Biochemist: The target is a bacterial DUF3800 domain-containing protein. What is its binding site like?

Structural biologist: It is a surface of helices and loops, with hydrophobic patches among charged side chains. Our 64-residue minibinder lays two helices against it. The structures and binding effects are all model predictions, so experiments might show something different.

Biochemist: The target sequence is: MNIFILDSDIEQCARYHCDQHVGKMILESTQILCTALNKKGFETPYRSTHVKHPCVLWVEASHDNFCWLIKLAYALSDEFNWRFRRDRNHASIAVLQAVENISFDAFGLTPFVQAIPEQYKVPDDPVAAYRAFYCGEKSRFATWTRREKPDWFLPGNKA

The starting binder is: NNLTFEEVFELQSETAARFLALFRKIRAAGEPAPADLRAFEEANSRYQRLMRRLDAHDGEPDDQ

In silico complex, binder last:
């Protein structure tokens, strides 16, 4: 379970997700969102999982974080559809549509969590941290259908 | 184990559609049937187990 913040721009962040993640993370993002809402007493289509996970706690912390992850999930769905020439959305998009208007306390966008091994963590720079994690751990399988690999994706380097 | 990215997507999407359909049926019922409640719990639990297995098998090519 993670939130791969690979760029500060949401559209570019989605384009940087490797093929293995661009589809999988549509549902995992929805799972994080629903778990956070369930913990706040809302009913959602997904059962809670990983209720103490840093990514779940991050979404709980501010409605602005919730909105940010929703935007990424939509961007991932659009990117998947483009790469694989799909004419319909992942069904988790209907789940997002069912919960996206739920609101709670907003405190602005808070610092992103780094739910990655310590060796990849970069204080105050979650984008650099997740890019290093990609280079260090995802190099064996990461591919980008109909996209060039990211310029920062230099396997064996911490971007 | 040998699923393509598109096959994983279809499996995830079909299961998500089932969760949403069951969720809506349960919420619309004044007294939900116990079988629908059990089906909803089982579908969610099975899907979360599938996601954990897919995370464990995340994308490593065989060296064959």
């Amino acid at each position: 379970m993670n939130i791969f913040i690979l760029d500060s721009d949401i559209e570019q962040c989605a384009r940087y997700h490797c093929d293995q993640h661009v589809g999988k993370m549509i549902l995992e993002s929805t799972q994080i969102l629903c778990t956070a809402l369930n913990k706040k007493g809302f009913e959602t289509p997904y059962r809670s999982t990983h209720v103490k996970h840093p990514c779940v706690l991050w979404v709980e912390a501010s409605h602005d974080n919730f909105c940010w992850l929703i935007k990424l999930a939509y961007a991932l769905s659009d990117e998947f559809n483009w790469r694989f020439r799909r004419d319909r959305n992942h069904a988790s998009i209907a789940v997002l549509q069912a919960v996206e208007n739920i609101s709670f306390d907003a405190f602005g966008l808070t610092p992103f969590v780094q739910a990655i091994p310590e060796q990849y963590k970069v204080p105050d720079d979650p984008v650099a941290a997740y890019r290093a994690f990609y280079c260090g751990e995802k190099s064996r399988f990461a591919t980008w259908t109909r996209r060039e690999k990211p310029d920062w994706f230099l396997p064996g380097n911490k971007a | 184990n040998n699923l393509t990215f598109e096959e994983v997507f279809e499996l995830q999407s079909e299961t998500a559609a089932r969760f949403l359909a069951l969720f809506r049926k349960i919420r619309a019922a004044g007294e939900p049937a116990p079988a629908d409640l059990r089906a909803f719990e089982e579908a969610n639990s099975r899907y979360q187990r599938l996601m954990r297995r897919l995370d464990a098998h995340d994308g490593e090519p065989d060296d064959q």

Each candidate mutates the template, meaning the best binder so far, and is compared with it. Binder D58, in helix 2, forms a salt bridge with target K24. Does D58T weaken or strengthen the grip?

Structural biologist: It weakens the predicted grip. No reliable pose emerges, but losing the charge that pairs with target K24 is a plausible cause. The template keeps D58.

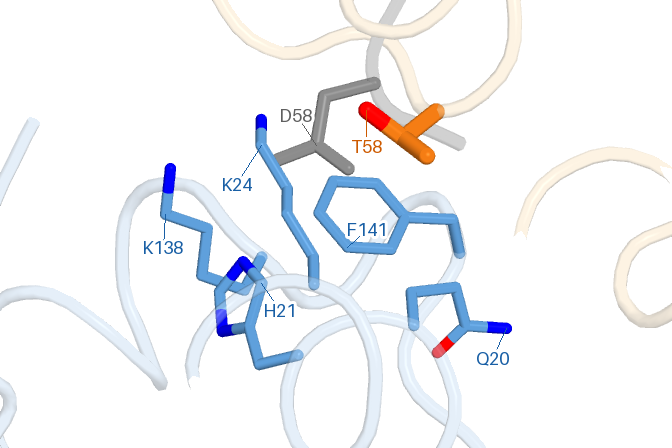
Binder D58T near target Q20, K24 and F141, with the old side chain gray, the new one orange and target residues blue. Dashes in these pictures mark polar contacts in a single prediction; some don't hold up in repeat predictions, and the text doesn't count them.

Biochemist: Binder N44, in helix 2, rests against target R47 and hydrogen-bonds to its backbone. Might N44R together with D58T bind more poorly?

Structural biologist: Yes, poorer binding is expected, and the pose is uncertain. Arginine may repel target R47, but D58T is already unfavorable alone, so I cannot assign N44R a share.

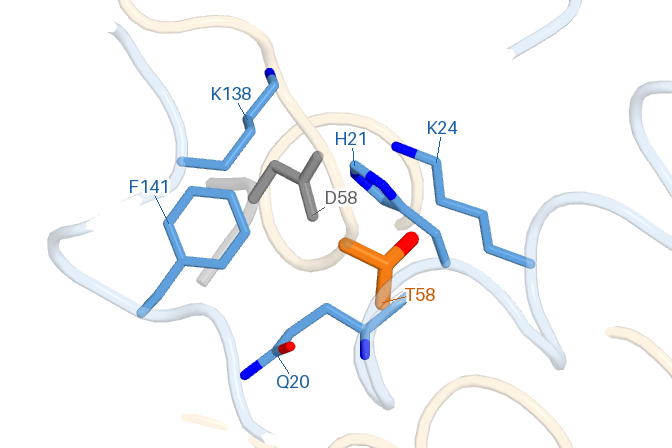
Binder D58T near target K24 and F141, with the variant laid onto the template's pose.

Biochemist: In helix 1, binder S13 touches target H90 and hydrogen-bonds to the backbone of target A91, while binder R27 pairs with target E43. Should I expect S13D with R27Q to leave binding intact, or change it?

Structural biologist: Expect a change for the worse. The new contacts are unclear. Aspartate may sit badly against the target backbone, and glutamine gives up a salt bridge, so either could be responsible.

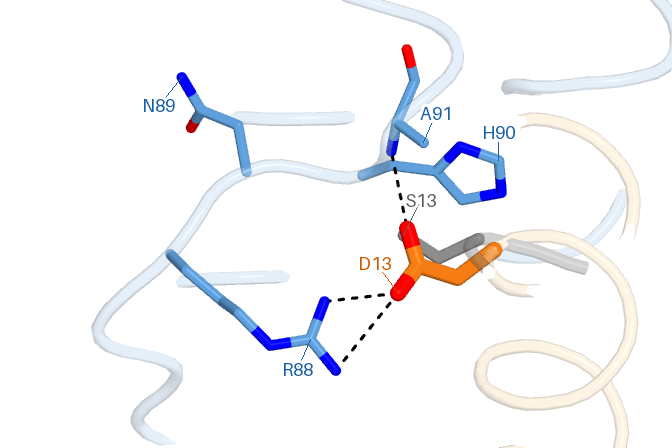
Binder S13D beside target H90 and A91.

Biochemist: Binder Q12, in helix 1, lies against target L27. What consequence does Q12Y have?

Structural biologist: Predicted binding becomes much weaker. Without a dependable pose, I can only suggest that the rigid ring does not fit where flexible glutamine does.

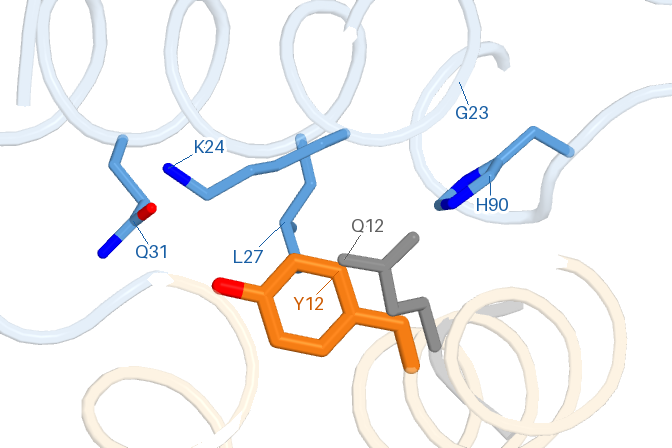
Binder Q12Y near target G23, L27 and Q31.

Biochemist: Back at binder D58, the partner of target K24, is D58I harmful or helpful?

Structural biologist: Harmful, the predictions suggest, and they leave the binder's placement unresolved. Like threonine, isoleucine removes the charge, apparently without enough in return.

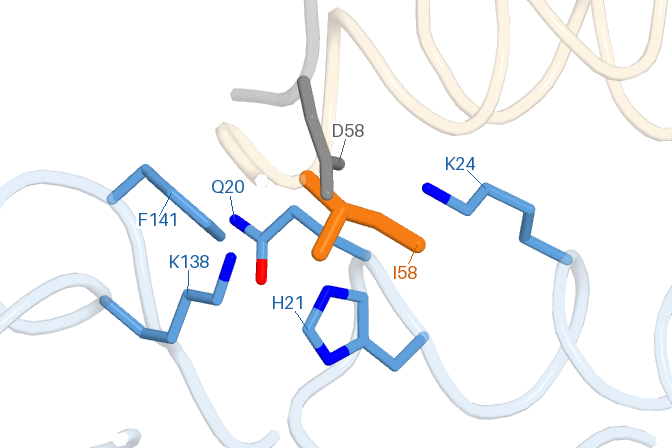
Binder D58I near target Q20, K24 and F141, overlaid on the template's pose.

Biochemist: Binder E41, in helix 2, makes a salt bridge with target R47. Consider E41R. Does it raise, lower, or preserve binding?

Structural biologist: It lowers predicted binding. There is no trustworthy structure to inspect, but reversing the charge probably turns attraction into repulsion.

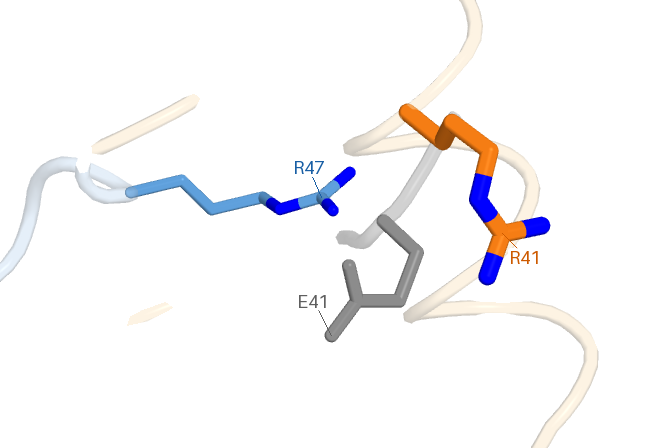
Binder E41R beside target R47.

Biochemist: Binder F9, in helix 1, nestles against target F80, R86 and H90, and binder Y47, in helix 2, meets target L27. Does F9Q with Y47F weaken or strengthen the grip?

Structural biologist: It weakens the modelled grip and leaves the pose in doubt. I suspect the loss of aromatic packing at binder position 9, though the missing tyrosine hydroxyl could also matter.

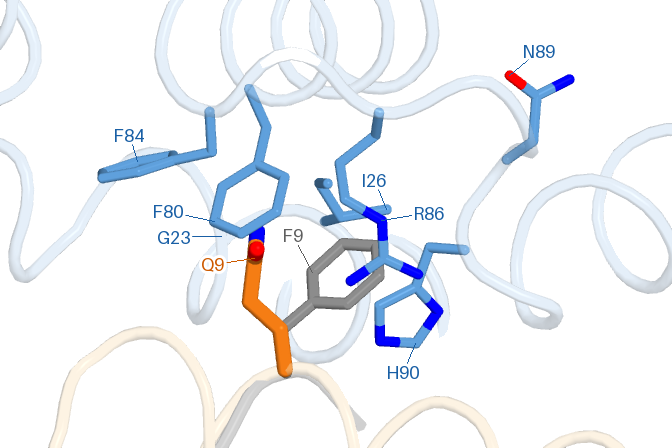
Binder F9Q among target F80, R86 and H90, overlaid on the template's pose.

Biochemist: Binder Q48, in helix 2, contacts target T49. Might Q48D bind more poorly?

Structural biologist: Yes, poorer binding is expected. Its contacts cannot be read reliably, but aspartate is shorter and charged, so it may lose reach while being harder to strip of water.

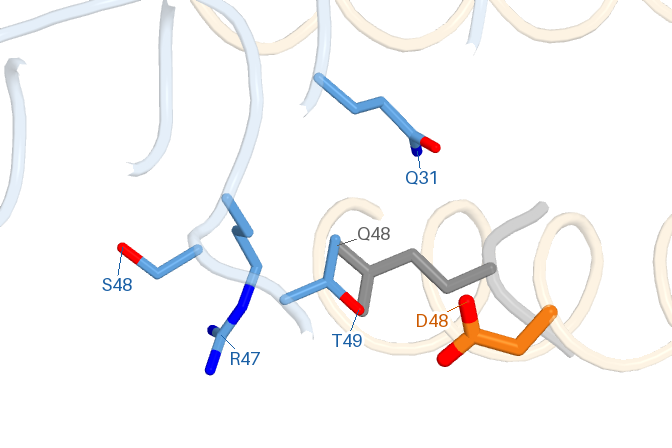
Binder Q48D near target S48 and T49.

Biochemist: Binder F23, in helix 1, covers target loop residues E43, T44 and P45. Does F23K leave binding intact, or change it?

Structural biologist: It changes predicted binding greatly, for the worse, and no convincing pose remains. Lysine could in principle pair with target E43, but this loop seems to need the broad face of a ring.

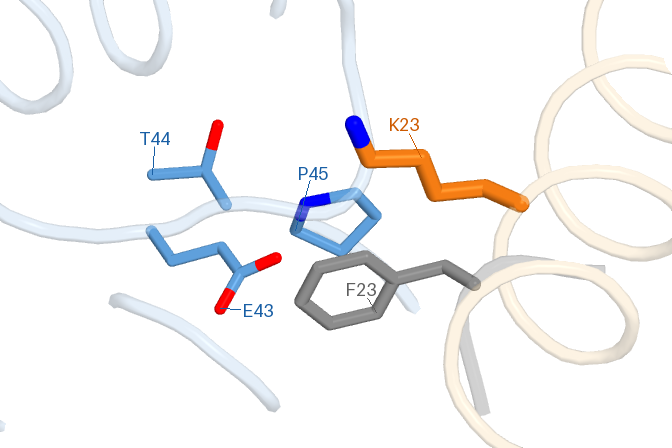
Binder F23K beside target E43, T44 and P45.

Biochemist: Binder F40, in helix 2, only grazes target P45. What does F40V do to binding?

Structural biologist: Computed binding becomes weaker, with no settled pose. So slight a contact hardly explains that; perhaps the ring also supports the binder's own fold.

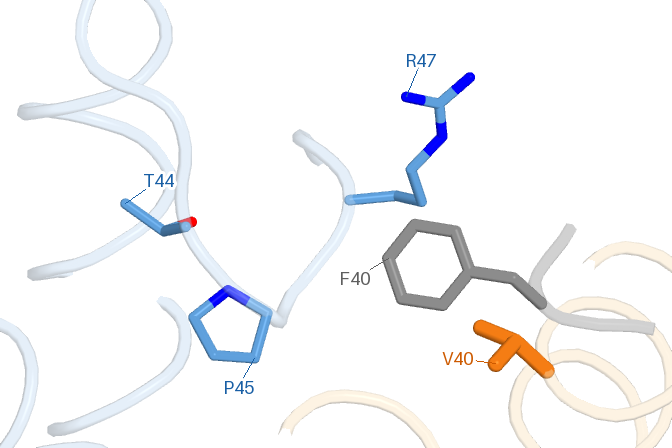
Binder F40V near target P45, overlaid on the template's pose.

Biochemist: Binder E60, in the loop after helix 2, has no consistent target contact. Is E60D harmful or helpful?

Structural biologist: Neither, apparently: predicted binding is about the same. Binder D60 forms a salt bridge with target K138, and binder D58, P61 and D63 reach target F141, P117 and M1, respectively. These extra contacts bring no clear benefit, so the starting binder remains the template.

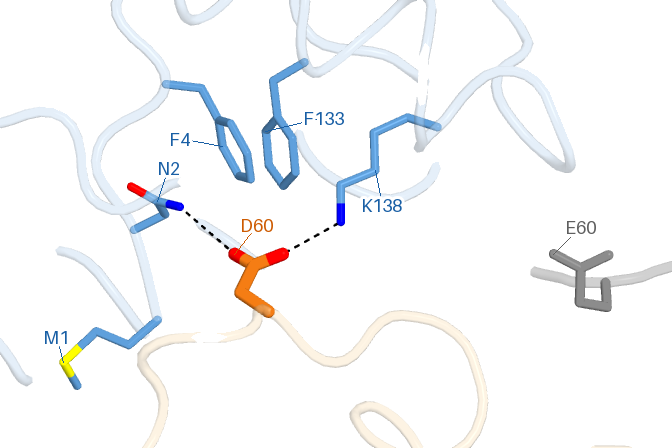
Binder E60D near target M1 and K138, with the old binder laid onto the new pose.

Biochemist: In helix 2, binder D55 and D58 both pair with target K24, and the former also lies near the like charge of target E28. Consider D55N with D58L. Does that raise, lower, or preserve binding?

Structural biologist: It raises predicted binding greatly, and this candidate becomes the template. Binder N55 hydrogen-bonds to target K24. Binder L58 lies against target Q20 and F141, and its backbone hydrogen-bonds to target R140. Binder E60 now pairs with target K24 and touches target H21 and F141.

Asparagine probably relieves the repulsion while leucine adds packing. Leucine also suits a helix better than the beta-branched threonine and isoleucine, which may explain the contrast with them. Still, neither mutation appears alone, so the credit belongs to the pair.

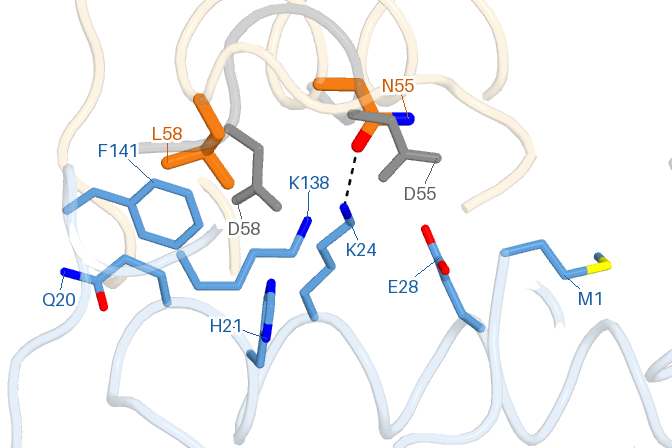
Binder D55N and D58L near target Q20, K24, E28 and F141.

Biochemist: Binder F23 still lies over target E43, T44 and P45. Does F23W weaken or strengthen the grip?

Structural biologist: It strengthens the predicted grip, so W23 joins the template. Tryptophan keeps a ring against target T44 and P45 and adds a hydrogen bond to the T44 backbone, which phenylalanine's side chain cannot make. That likely helps, as may new contacts from binder F19 and N44 to target P45, and from binder Y47 to target Y46.

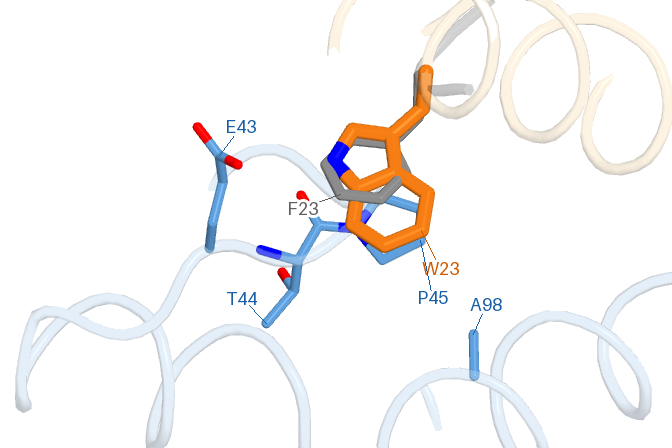
Binder F23W beside target E43, T44 and P45.

Biochemist: With binder W23 packed and hydrogen-bonded against that loop, might W23T bind more poorly?

Structural biologist: Yes, far poorer binding is expected, and W23 stays. The pose is unreliable, but threonine is presumably too small to cover the loop. As with lysine, removing the ring is costly.

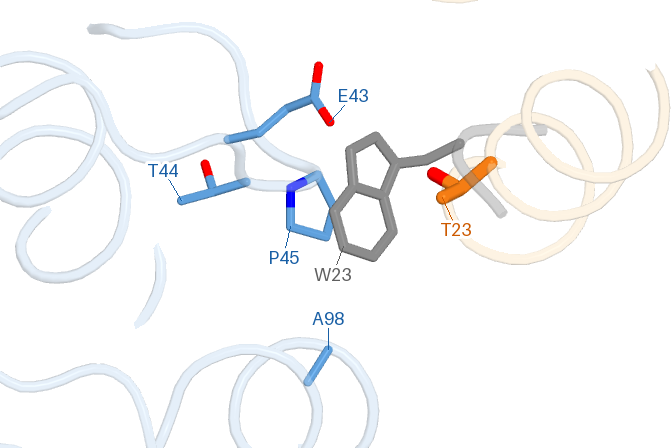
Binder W23T near target T44 and P45, overlaid on the template's pose.

Biochemist: Binder F5, early in helix 1, touches target Q20 in this template. Should F5L leave binding intact, or change it?

Structural biologist: It should change it for the worse, as modelled. Leucine still touches target Q20, but binder F19 and N44 lose contacts with target P45, and binder L20 leaves target V95. The phenylalanine may help set how the whole binder sits, and it is retained.

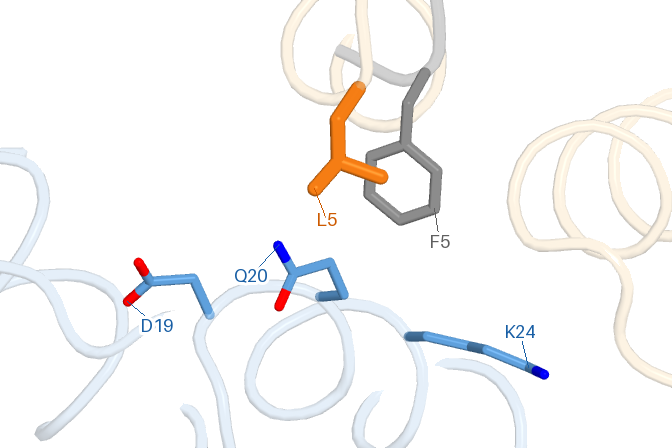
Binder F5L near target D19, Q20 and K24.

Biochemist: Its neighbor, binder E6, has no stable target contact in this template. What consequence does E6W have?

Structural biologist: Predicted binding becomes stronger, and W6 is carried forward. The ring settles against target D19, Q20, F80 and F84. Covering that partly aromatic patch seems to outweigh losses elsewhere: binder F40 leaves target P45, and binder N44 loses its hydrogen bonds to the backbone of target P45 and R47.

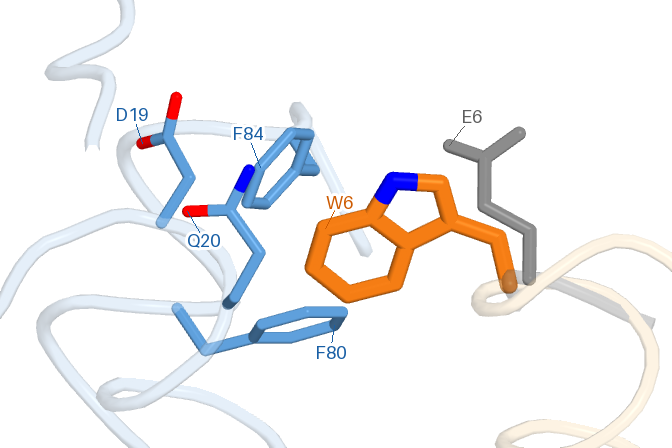
Binder E6W among target D19, Q20, F80 and F84.

Biochemist: Binder E10, in helix 1, forms a salt bridge with target R86, and binder N44 still rests on target R47. Is E10L with N44V harmful or helpful?

Structural biologist: Harmful, by prediction, so neither is kept. Binder L10 only brushes target R86, while binder V44 stays against target R47. The lost salt bridge is a likely cause, though valine's poorer fit to a helix could contribute.

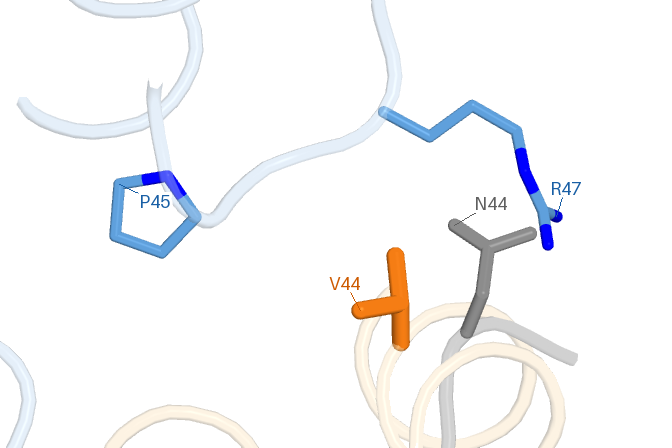
Binder N44V beside target P45 and R47.

Biochemist: Binder F19, in helix 1, leans on target Y46. Consider F19I. Does it raise, lower, or preserve binding?

Structural biologist: It raises computed binding, and I19 enters the template. Isoleucine contacts both target P45 and Y46. Binder F40 returns to target P45, while binder N44 regains its hydrogen bond to that residue's backbone and touches target Y46. The smaller side chain may let both helices sit closer to the loop.

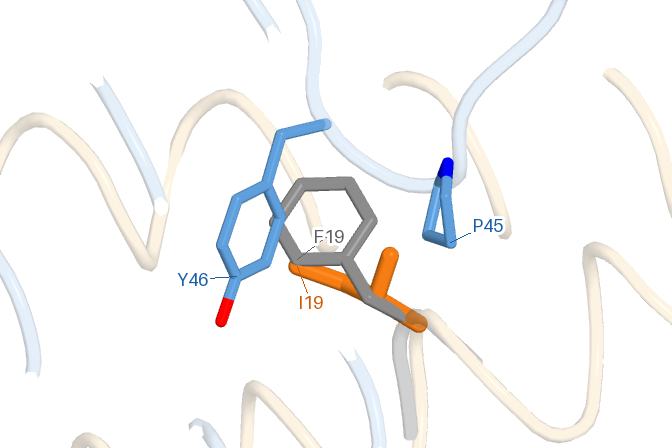
Binder F19I beside target P45 and Y46.

Biochemist: Which candidate is best overall?

Structural biologist: The one carrying E6W, F19I, F23W, D55N and D58L. It is predicted to bind far better than the start, with a confidently modelled interface. Its sequence is: NNLTFWEVFELQSETAARILALWRKIRAAGEPAPADLRAFEEANSRYQRLMRRLNAHLGEPDDQ

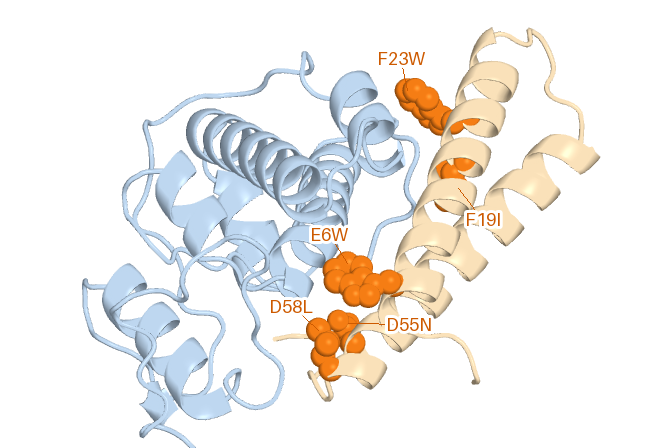
The final complex, with the target pale blue, the binder pale orange and side chains that differ from the start as orange spheres.

Biochemist: What does this target want from a binder?

Structural biologist: The predictions favor large aromatic side chains toward both ends of helix 1: binder W6 against target F80 and F84, and binder W23 over target T44 and P45. They favor keeping binder F5, F40 and probably F9. Bigger is not always better, since binder position 19 prefers isoleucine to phenylalanine, and position 12 strongly prefers glutamine to tyrosine.

On helix 2, they favor neutral, polar N55 together with hydrophobic L58, leaving binder E60 to pair with target K24. They also favor keeping binder Q48 against target T49, binder E41 opposite target R47 and, less certainly, binder E10 opposite target R86.

They argue against lysine or threonine at binder position 23, a positive charge facing target R47, aspartate at binder position 48, and threonine or isoleucine as a lone replacement for binder D58.